# Fitting a helical minibinder to a GatB/YqeY domain

A protein surface that mixes hydrocarbon with charge poses a difficult problem: a partner has to cover the nonpolar groups without stripping water from charges that it cannot pair. The target here, a GatB/YqeY domain-containing protein from Gammaproteobacteria, presented such a surface, with leucine and alanine lying among basic and acidic side chains on its helices.

Target sequence: MSEIKSRLLDAVKVAMRAQDKPRLTTLRLALADIKRVEVDERIEVDDARALLILDRMIKQRRDAQRQFSDAGRQDLAEVEAAEILVLQDFMPKPLDDHEIDALIERSIVDSGAQGPQDMGKAMNLLRPQVQGRVDMAQVSQRLKARLSS

Starting binder, 73 residues: MEGLTPEEAFEAAALEVHVALILMFDKANGKGRPRERIRIGLSLAEKLAEKAKSPEDLIRMGEEAVEKLKRAQ

In silico complex, binder last:
Amino acid sequence: MSEIKSRLLDAVKVAMRAQDKPRLTTLRLALADIKRVEVDERIEVDDARALLILDRMIKQRRDAQRQFSDAGRQDLAEVEAAEILVLQDFMPKPLDDHEIDALIERSIVDSGAQGPQDMGKAMNLLRPQVQGRVDMAQVSQRLKARLSS
Amino acid sequence: MEGLTPEEAFEAAALEVHVALILMFDKANGKGRPRERIRIGLSLAEKLAEKAKSPEDLIRMGEEAVEKLKRAQ
């Protein structure tokens, strides 16, 4: 069983006992998305796949948060922000700058990228390692800088 | 399963019913209202959990709700 899935299941129990309904709702949504993937693809979701699912959920909520804020609905934008914080508890620890730079260098070498036109090749190797641990816009900027002559 | 406390068995049943109903309403996902549909599923699951008298009762009630929703679609 995925360690992340196990942690989500345990967190549901804690949230139920604490009567923390907003957190409980978010945790159940995450488990439902995992279950959808398991059913649709006939697999058991591992940690790598769980991270992709959680990262997608976070991105969707960031997009919704921006849309609600732009529409003047700060009350709904705040709901999205709270759900993001819950999901982030289950993501790997944030990477520091040194770790980010090392991963970027490795991705460039392993992909064979030699310039900005090869950014997609390097990013494809890099994304699974940094997903949910760093701002992807920051990663893209650093990667592009490294690939520029 | 055997070895769960009554509270743990109920928690497991509740999670199963919540997940099933979330997926039912998420599958009907359309532009502009996916999160609102999901909230209806969550509310229904909470109502069933309040009424259920046992983990088995909750599972049965959840299965009936899912079947009813499938016929309505």

All structures and binding outcomes described here came from computation, not measurement. Each variant was made from the running best and compared with it, beginning with the starting design.

## L23F

Leu23, on the binder's first helix, lay against the target's Ala32, Lys35 and Arg36. Its mutation to phenylalanine was predicted to be damaging. No reliable complex emerged, but a rigid ring may have fitted poorly where leucine had nestled among these side chains.

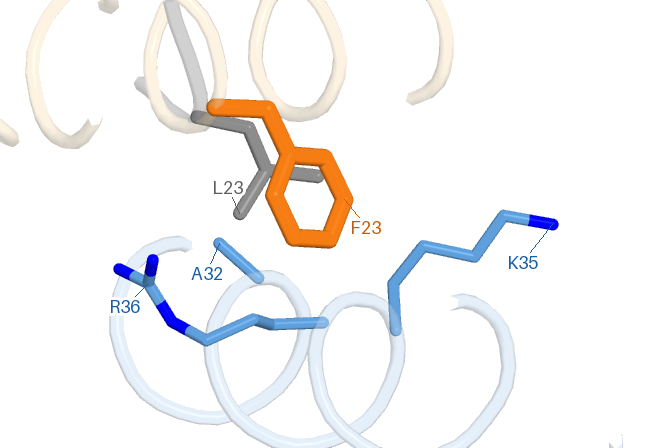
L23F overlaid on the earlier pose, with the old side chain in gray, the new one in orange, and target residues Ala32, Lys35 and Arg36 in blue. These views use one predicted model apiece and draw its polar contacts as dashes; the text counts only contacts that most of the models share.

## I22V and E46D

Two binder side chains were shortened: Ile22, which contacted the target's Arg28, Leu29 and Ala32, and Glu46, which only grazed its Lys21. The variant was inferior by the score, and its placement was uncertain. Lost packing at position 22 was a plausible cause, although neither mutation was tested alone.

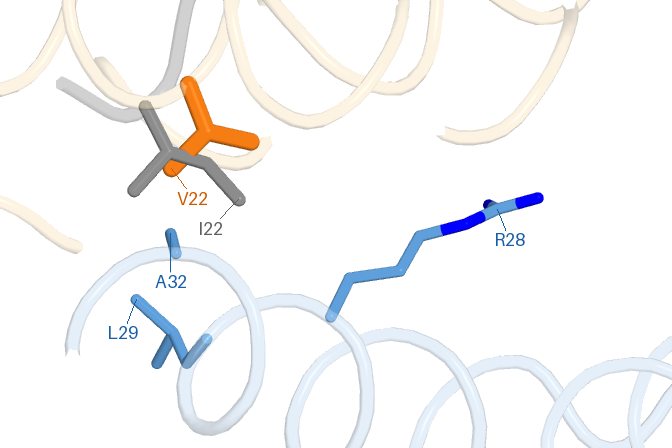
I22V beside target residues Arg28, Leu29 and Ala32.

## E11V

Valine replaced the binder's Glu11, which rested on target Met16 and formed a salt bridge with target Arg17. The predicted effect was strongly negative, with no dependable binding geometry. A short, neutral side chain presumably lacked the reach and charge that this basic region called for.

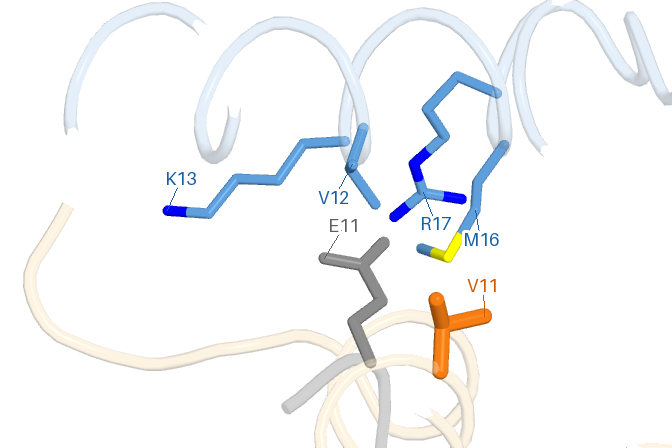
E11V with target residues Val12, Lys13, Met16 and Arg17.

## V19F and R35N

The binder's Val19, which touched target Ala32 and Lys35, became phenylalanine. Its Arg35, which paired with target Glu80 and Glu83 but lay near target Arg61, became asparagine. This variant was predicted to bind much worse and could not be placed reliably. Crowding by the ring, loss of the salt bridges, or both could have been responsible.

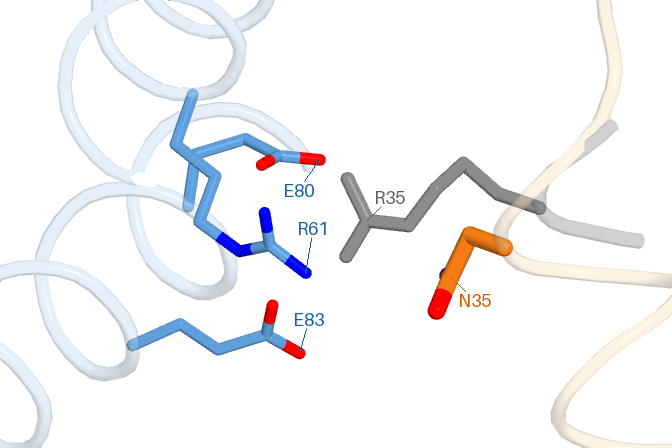
R35N overlaid on the earlier pose, near target residues Arg61, Glu80 and Glu83.

## I22Y

Tyrosine took the place of binder Ile22, over the target's Arg28, Leu29 and Ala32. The predicted effect was negative, and the pose was left in doubt. Together with the earlier valine variant, this suggested that a medium-sized aliphatic group suited the position.

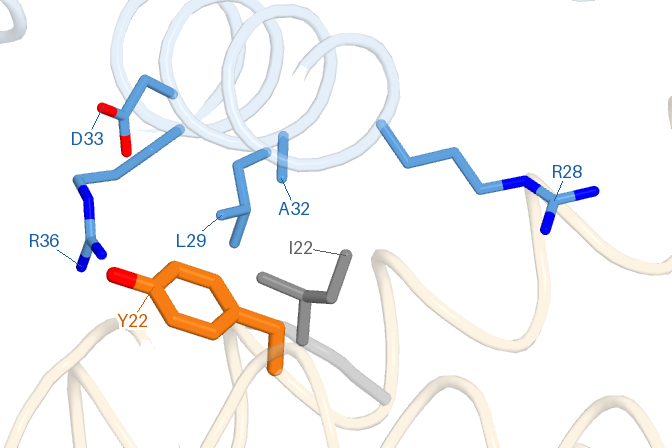
I22Y overlaid on the earlier pose, with target residues Arg28, Leu29, Ala32, Asp33 and Arg36.

## R35Y

Arg35, on the binder's second helix, was changed to tyrosine, removing both its salt bridges to target Glu80 and Glu83 and its positive charge beside target Arg61. The mutation was predicted to be highly advantageous and entered the running best.

Tyr35 lay against Arg61 and made a hydrogen bond to Glu80. The ring probably turned a repulsive neighbor into a packing partner, while the hydroxyl preserved a polar link. The whole binder also shifted: its Glu11 left target Met16 and paired with target Arg28, its His18 let go of Arg28, and both its Leu15 and His18 settled on target Ala32. Some of the predicted gain may have come from this repositioning.

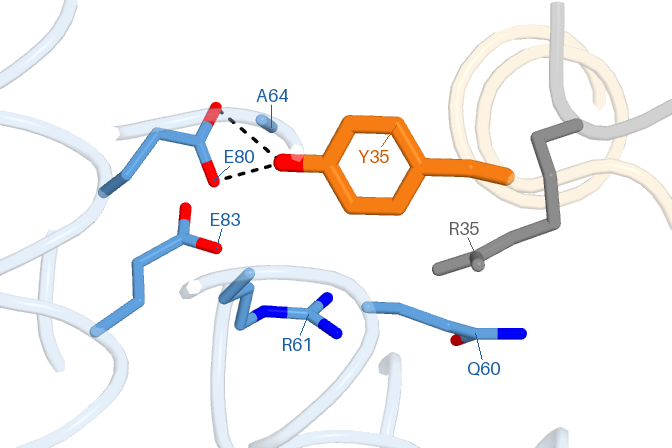
R35Y, with the old binder overlaid on the new pose, among target residues Gln60, Arg61, Ala64, Glu80 and Glu83.

## L4V and R33V

Valine replaced both Leu4 and Arg33, binder loop residues that had no persistent contact with the target. By the score, the variant was far inferior to the running best. Neither valine engaged the target, but binder Ile38 lost its packing against target Leu29 and Asp33. An indirect effect through loop conformation was possible, though contacts at the mutated sites offered no explanation.

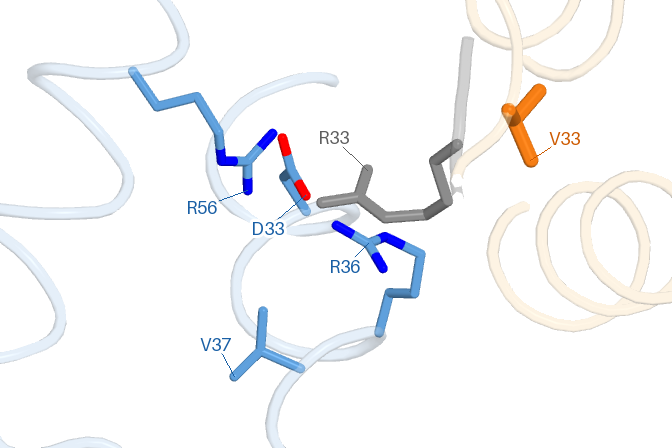
R33V with target residues Asp33, Arg36, Val37 and Arg56.

## V19D

Binder Val19, which in the shifted pose leaned on target Lys35, was mutated to aspartate. The change was predicted to be severely damaging, and no credible pose remained. Although a carboxylate can pair with lysine, the cost of removing its water at a packed position probably outweighed any attraction.

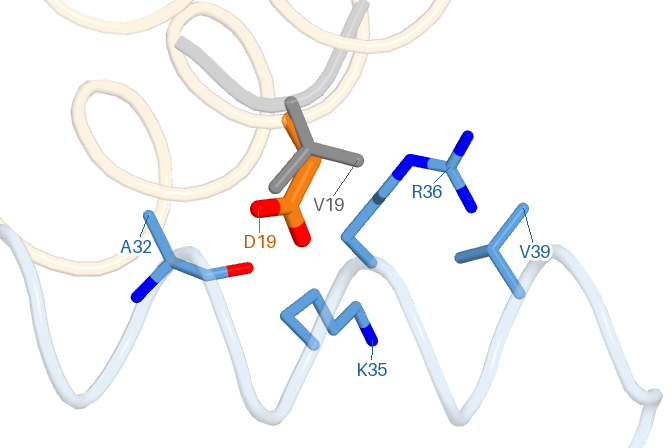
V19D overlaid on the earlier pose, facing target residues Ala32, Lys35, Arg36 and Val39.

## H18Q and D26E

Glutamine replaced binder His18, which sat on target Ala32, and glutamate replaced binder Asp26, which formed a salt bridge with target Arg36. Together they had a strongly negative predicted effect. With no trustworthy complex to inspect, the loss of the histidine ring could not be separated from the lengthening of the acid.

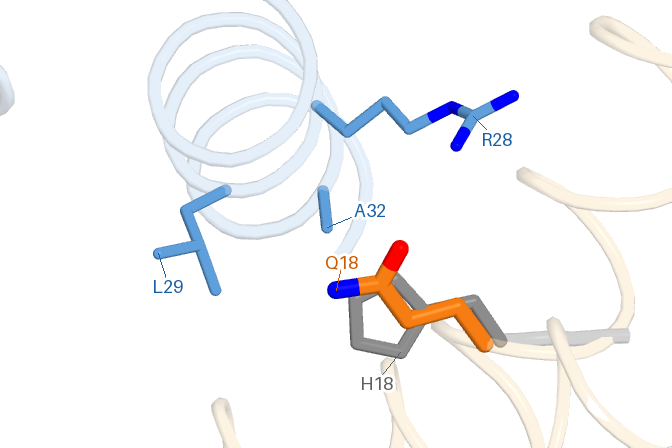
H18Q beside target residues Arg28, Leu29 and Ala32.

## R33H

The binder's loop residue Arg33, which had no lasting partner on the target, was changed on its own to histidine. Much worse binding was predicted. His33 also stayed clear of the target, yet contacts moved elsewhere. Binder His18 switched from target Ala32 to Arg28, and binder Tyr35 and Glu46 reached target Gln60 and Thr25, respectively. Meanwhile, binder Ile22 left target Arg36, and binder Ile38 left target Leu29. Both variants lacking Arg33 lost that last contact, hinting that the arginine helped position the second helix.

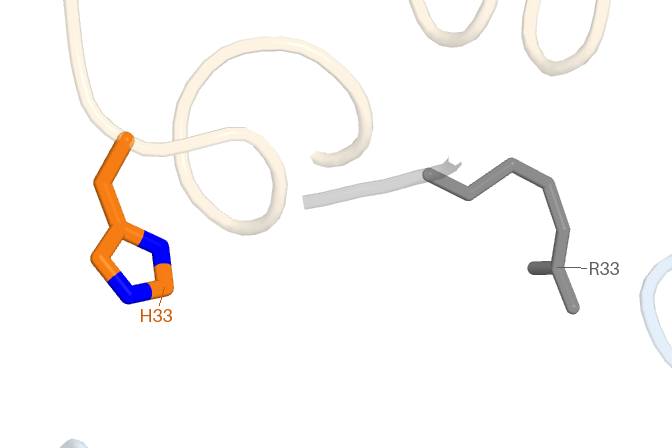
R33H, with the old binder overlaid on the new pose and no target residue near enough to be drawn.

## E46K

This mutation reversed the charge of binder Glu46, by then paired with the target's Lys21 and Arg28. It was predicted to be tolerated, with essentially no change, and was not carried forward. Lys46 found no stable partner. The lost salt bridges may have contributed little, as often happens when water competes for the charges.

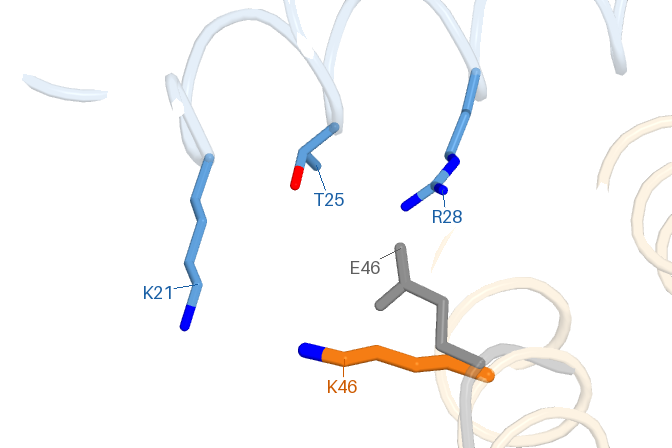
E46K near target residues Lys21, Thr25 and Arg28.

## P34T and R37Y

Pro34 and Arg37, on the binder's second helix and without sustained target contacts, became threonine and tyrosine. The variant was superior by the score, and both mutations joined the running best.

Thr34 packed against target Arg36, whereas Tyr37 made no regular contact. In addition, binder Lys31 formed a salt bridge with target Asp40, and binder Tyr35 met target Gln60. Replacing proline may have let the helix and adjoining loop settle closer, but neither mutation could be credited separately.

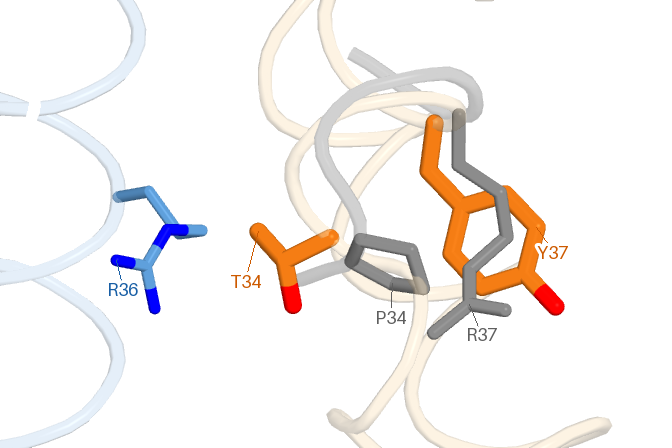
P34T and R37Y with target residue Arg36.

## V19Q

Glutamine was substituted for binder Val19, then in contact with target Ala32 and Lys35. The variant was predicted to bind far worse and had no well-defined pose. Since a neutral amide fared badly as aspartate had, the difficulty seemed to extend beyond charge to polarity or shape.

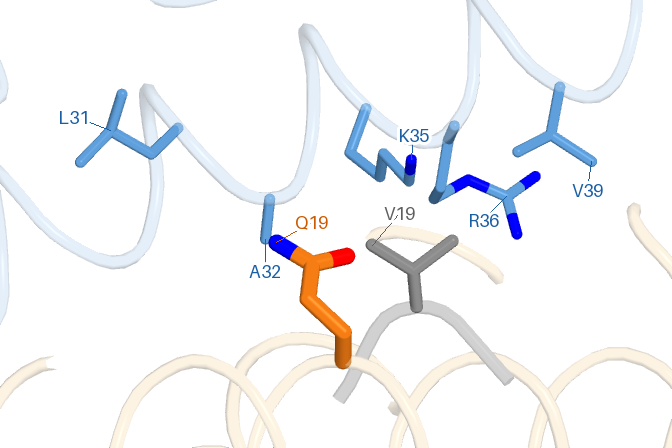
V19Q among target residues Leu31, Ala32, Lys35, Arg36 and Val39.

## I38W and L42I

Binder Ile38, lying on target Leu29 and Asp33, became tryptophan, while binder Leu42, spanning target Thr25, Arg28 and Leu29, became isoleucine. The pair was predicted to be very damaging. Trp38 retained only Asp33, and Ile42 only Leu29. The first helix was also disturbed, with binder Ile22 and Leu23 losing target Arg36 and Val39, respectively. Either change of shape could have spoiled the fit, and contacts gained elsewhere evidently did not compensate.

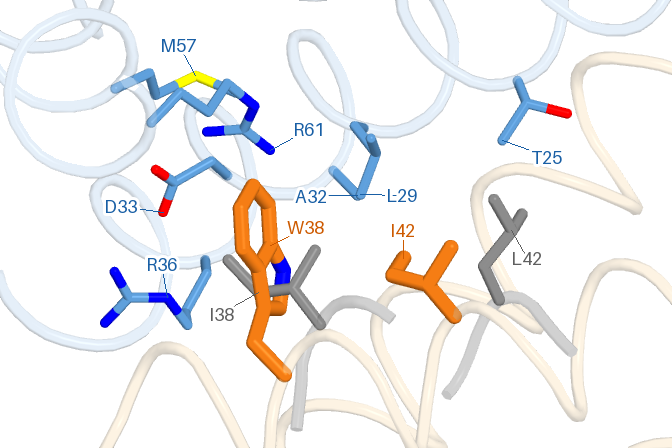
I38W and L42I with target residues including Thr25, Leu29, Ala32 and Asp33.

## L42I

Here isoleucine alone replaced binder Leu42, the partner of target Thr25, Arg28 and Leu29. The result was again far inferior by the score. Ile42 kept only Leu29 and, among other rearrangements, binder Leu23 and Thr34 lost target Val39 and Arg36, respectively. A large predicted loss therefore did not require the tryptophan. Because leucine and isoleucine are isomers, the likely cause was shape: a branch nearer the backbone covered this patch less well.

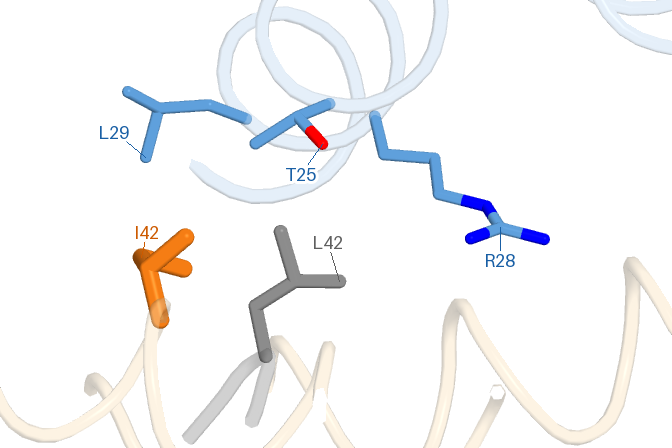
L42I facing target residues Thr25, Arg28 and Leu29.

## E11D and V19L

Binder Glu11, which touched target Val12 and paired with target Arg28, was shortened to aspartate. Binder Val19, against target Ala32 and Lys35, was enlarged to leucine. The predicted effect was sharply negative, with no convincing complex. The acid may have fallen short, or the leucine may have crowded its neighbors. Every variant that replaced Val19 was consistent with a preference for a compact nonpolar group, although the larger hydrophobic residues were never tested alone.

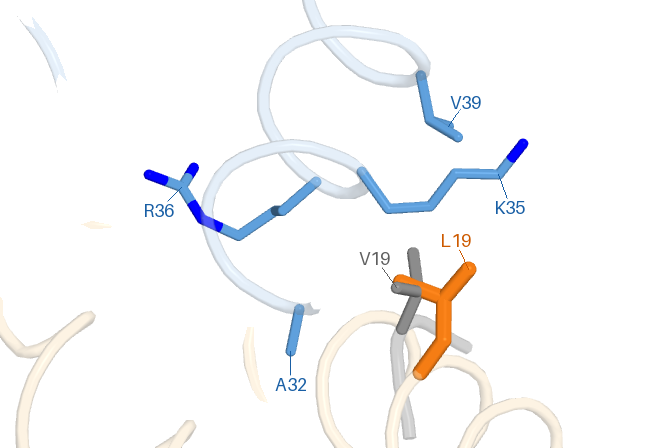
V19L with target residues Ala32, Lys35, Arg36 and Val39.

## R39K

Lysine replaced binder Arg39, which lay on the target's Leu29 and paired with its Glu80 and Glu83, close to the like charge of its Arg61. Predicted binding was about the same, and the running best kept arginine. Lys39 reproduced all these interactions, suggesting that a long, positively charged side chain was sufficient.

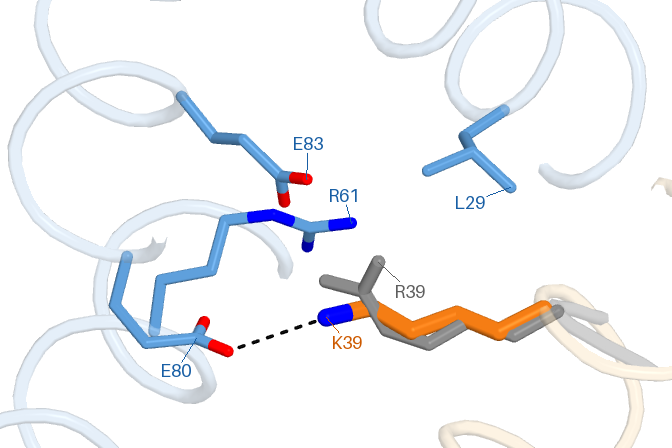
R39K among target residues Leu29, Arg61, Glu80 and Glu83.

## E7D

Binder Glu7, which rested on target Met16 and formed a salt bridge with target Arg17, was shortened to aspartate. The mutation was predicted to be tolerated, but brought no gain and was not retained. Asp7 maintained neither contact, so these interactions near the end of the helix probably mattered little.

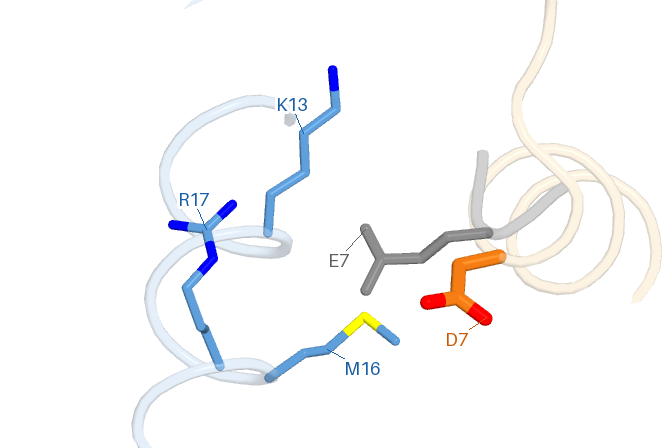
E7D near target residues Lys13, Met16 and Arg17.

## D26E

Binder Asp26, which in the running best now only brushed target Arg36, was lengthened to glutamate. The variant was predicted to bind better and became the running best. Glu26 formed a salt bridge with Arg36, presumably because the extra methylene brought its carboxylate within reach. This cast suspicion on H18Q in the earlier double mutant, although the binder had since changed at positions 34 and 37.

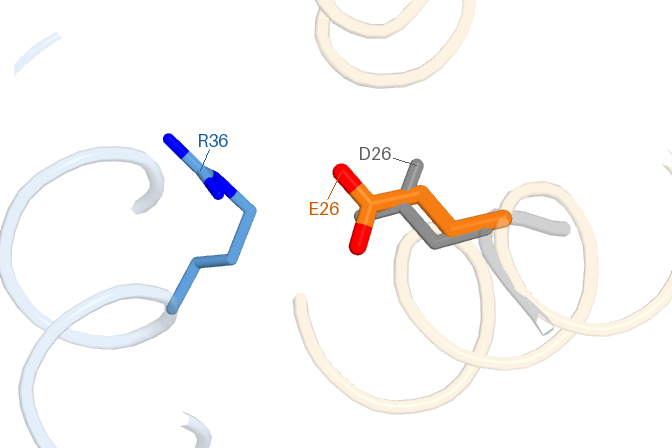
D26E beside target residue Arg36.

## The resulting design and the target's preferences

The best design overall carried D26E, P34T, R35Y and R37Y, and was far superior to the starting design by the score. Its interface was predicted with confidence.

Final sequence: MEGLTPEEAFEAAALEVHVALILMFEKANGKGRTYEYIRIGLSLAEKLAEKAKSPEDLIRMGEEAVEKLKRAQ

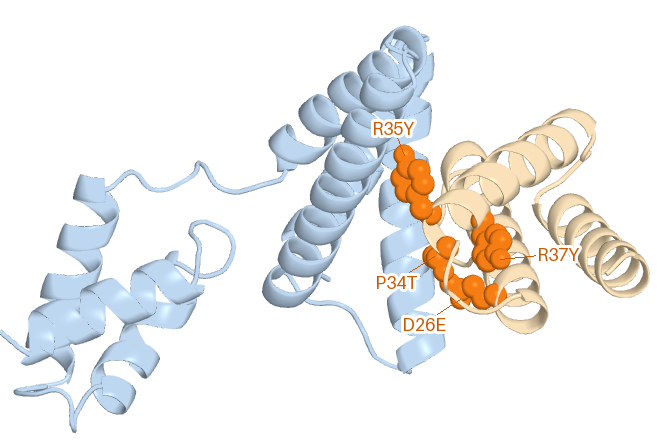
The final complex, with the target in pale blue, the binder in pale orange, and side chains that differ from the start as orange spheres.

The predictions favored closely fitted aliphatic side chains along the target helix running from Thr25 to Val39. On the binder, this meant a compact valine at 19, isoleucine at 22, and leucines at 23 and 42, with Leu15, His18 and Ile38 completing the modelled packing. Beside target Arg61, they preferred tyrosine to arginine at binder position 35, where it could both pack and make a hydrogen bond.

Around this core, they favored long acidic side chains at binder positions 11 and 26, reaching target Arg28 and Arg36, and they favored binder Thr34 and Tyr37 as a pair. Either arginine or lysine served at position 39, and the salt bridges from positions 7 and 46 each appeared dispensable. The changes to avoid, by these predictions, were aromatic bulk in the aliphatic core, polar groups at 19, altered branching at 42, loss of the glutamate at 11, and replacement of the binder's Arg33, which mattered even without a lasting contact of its own.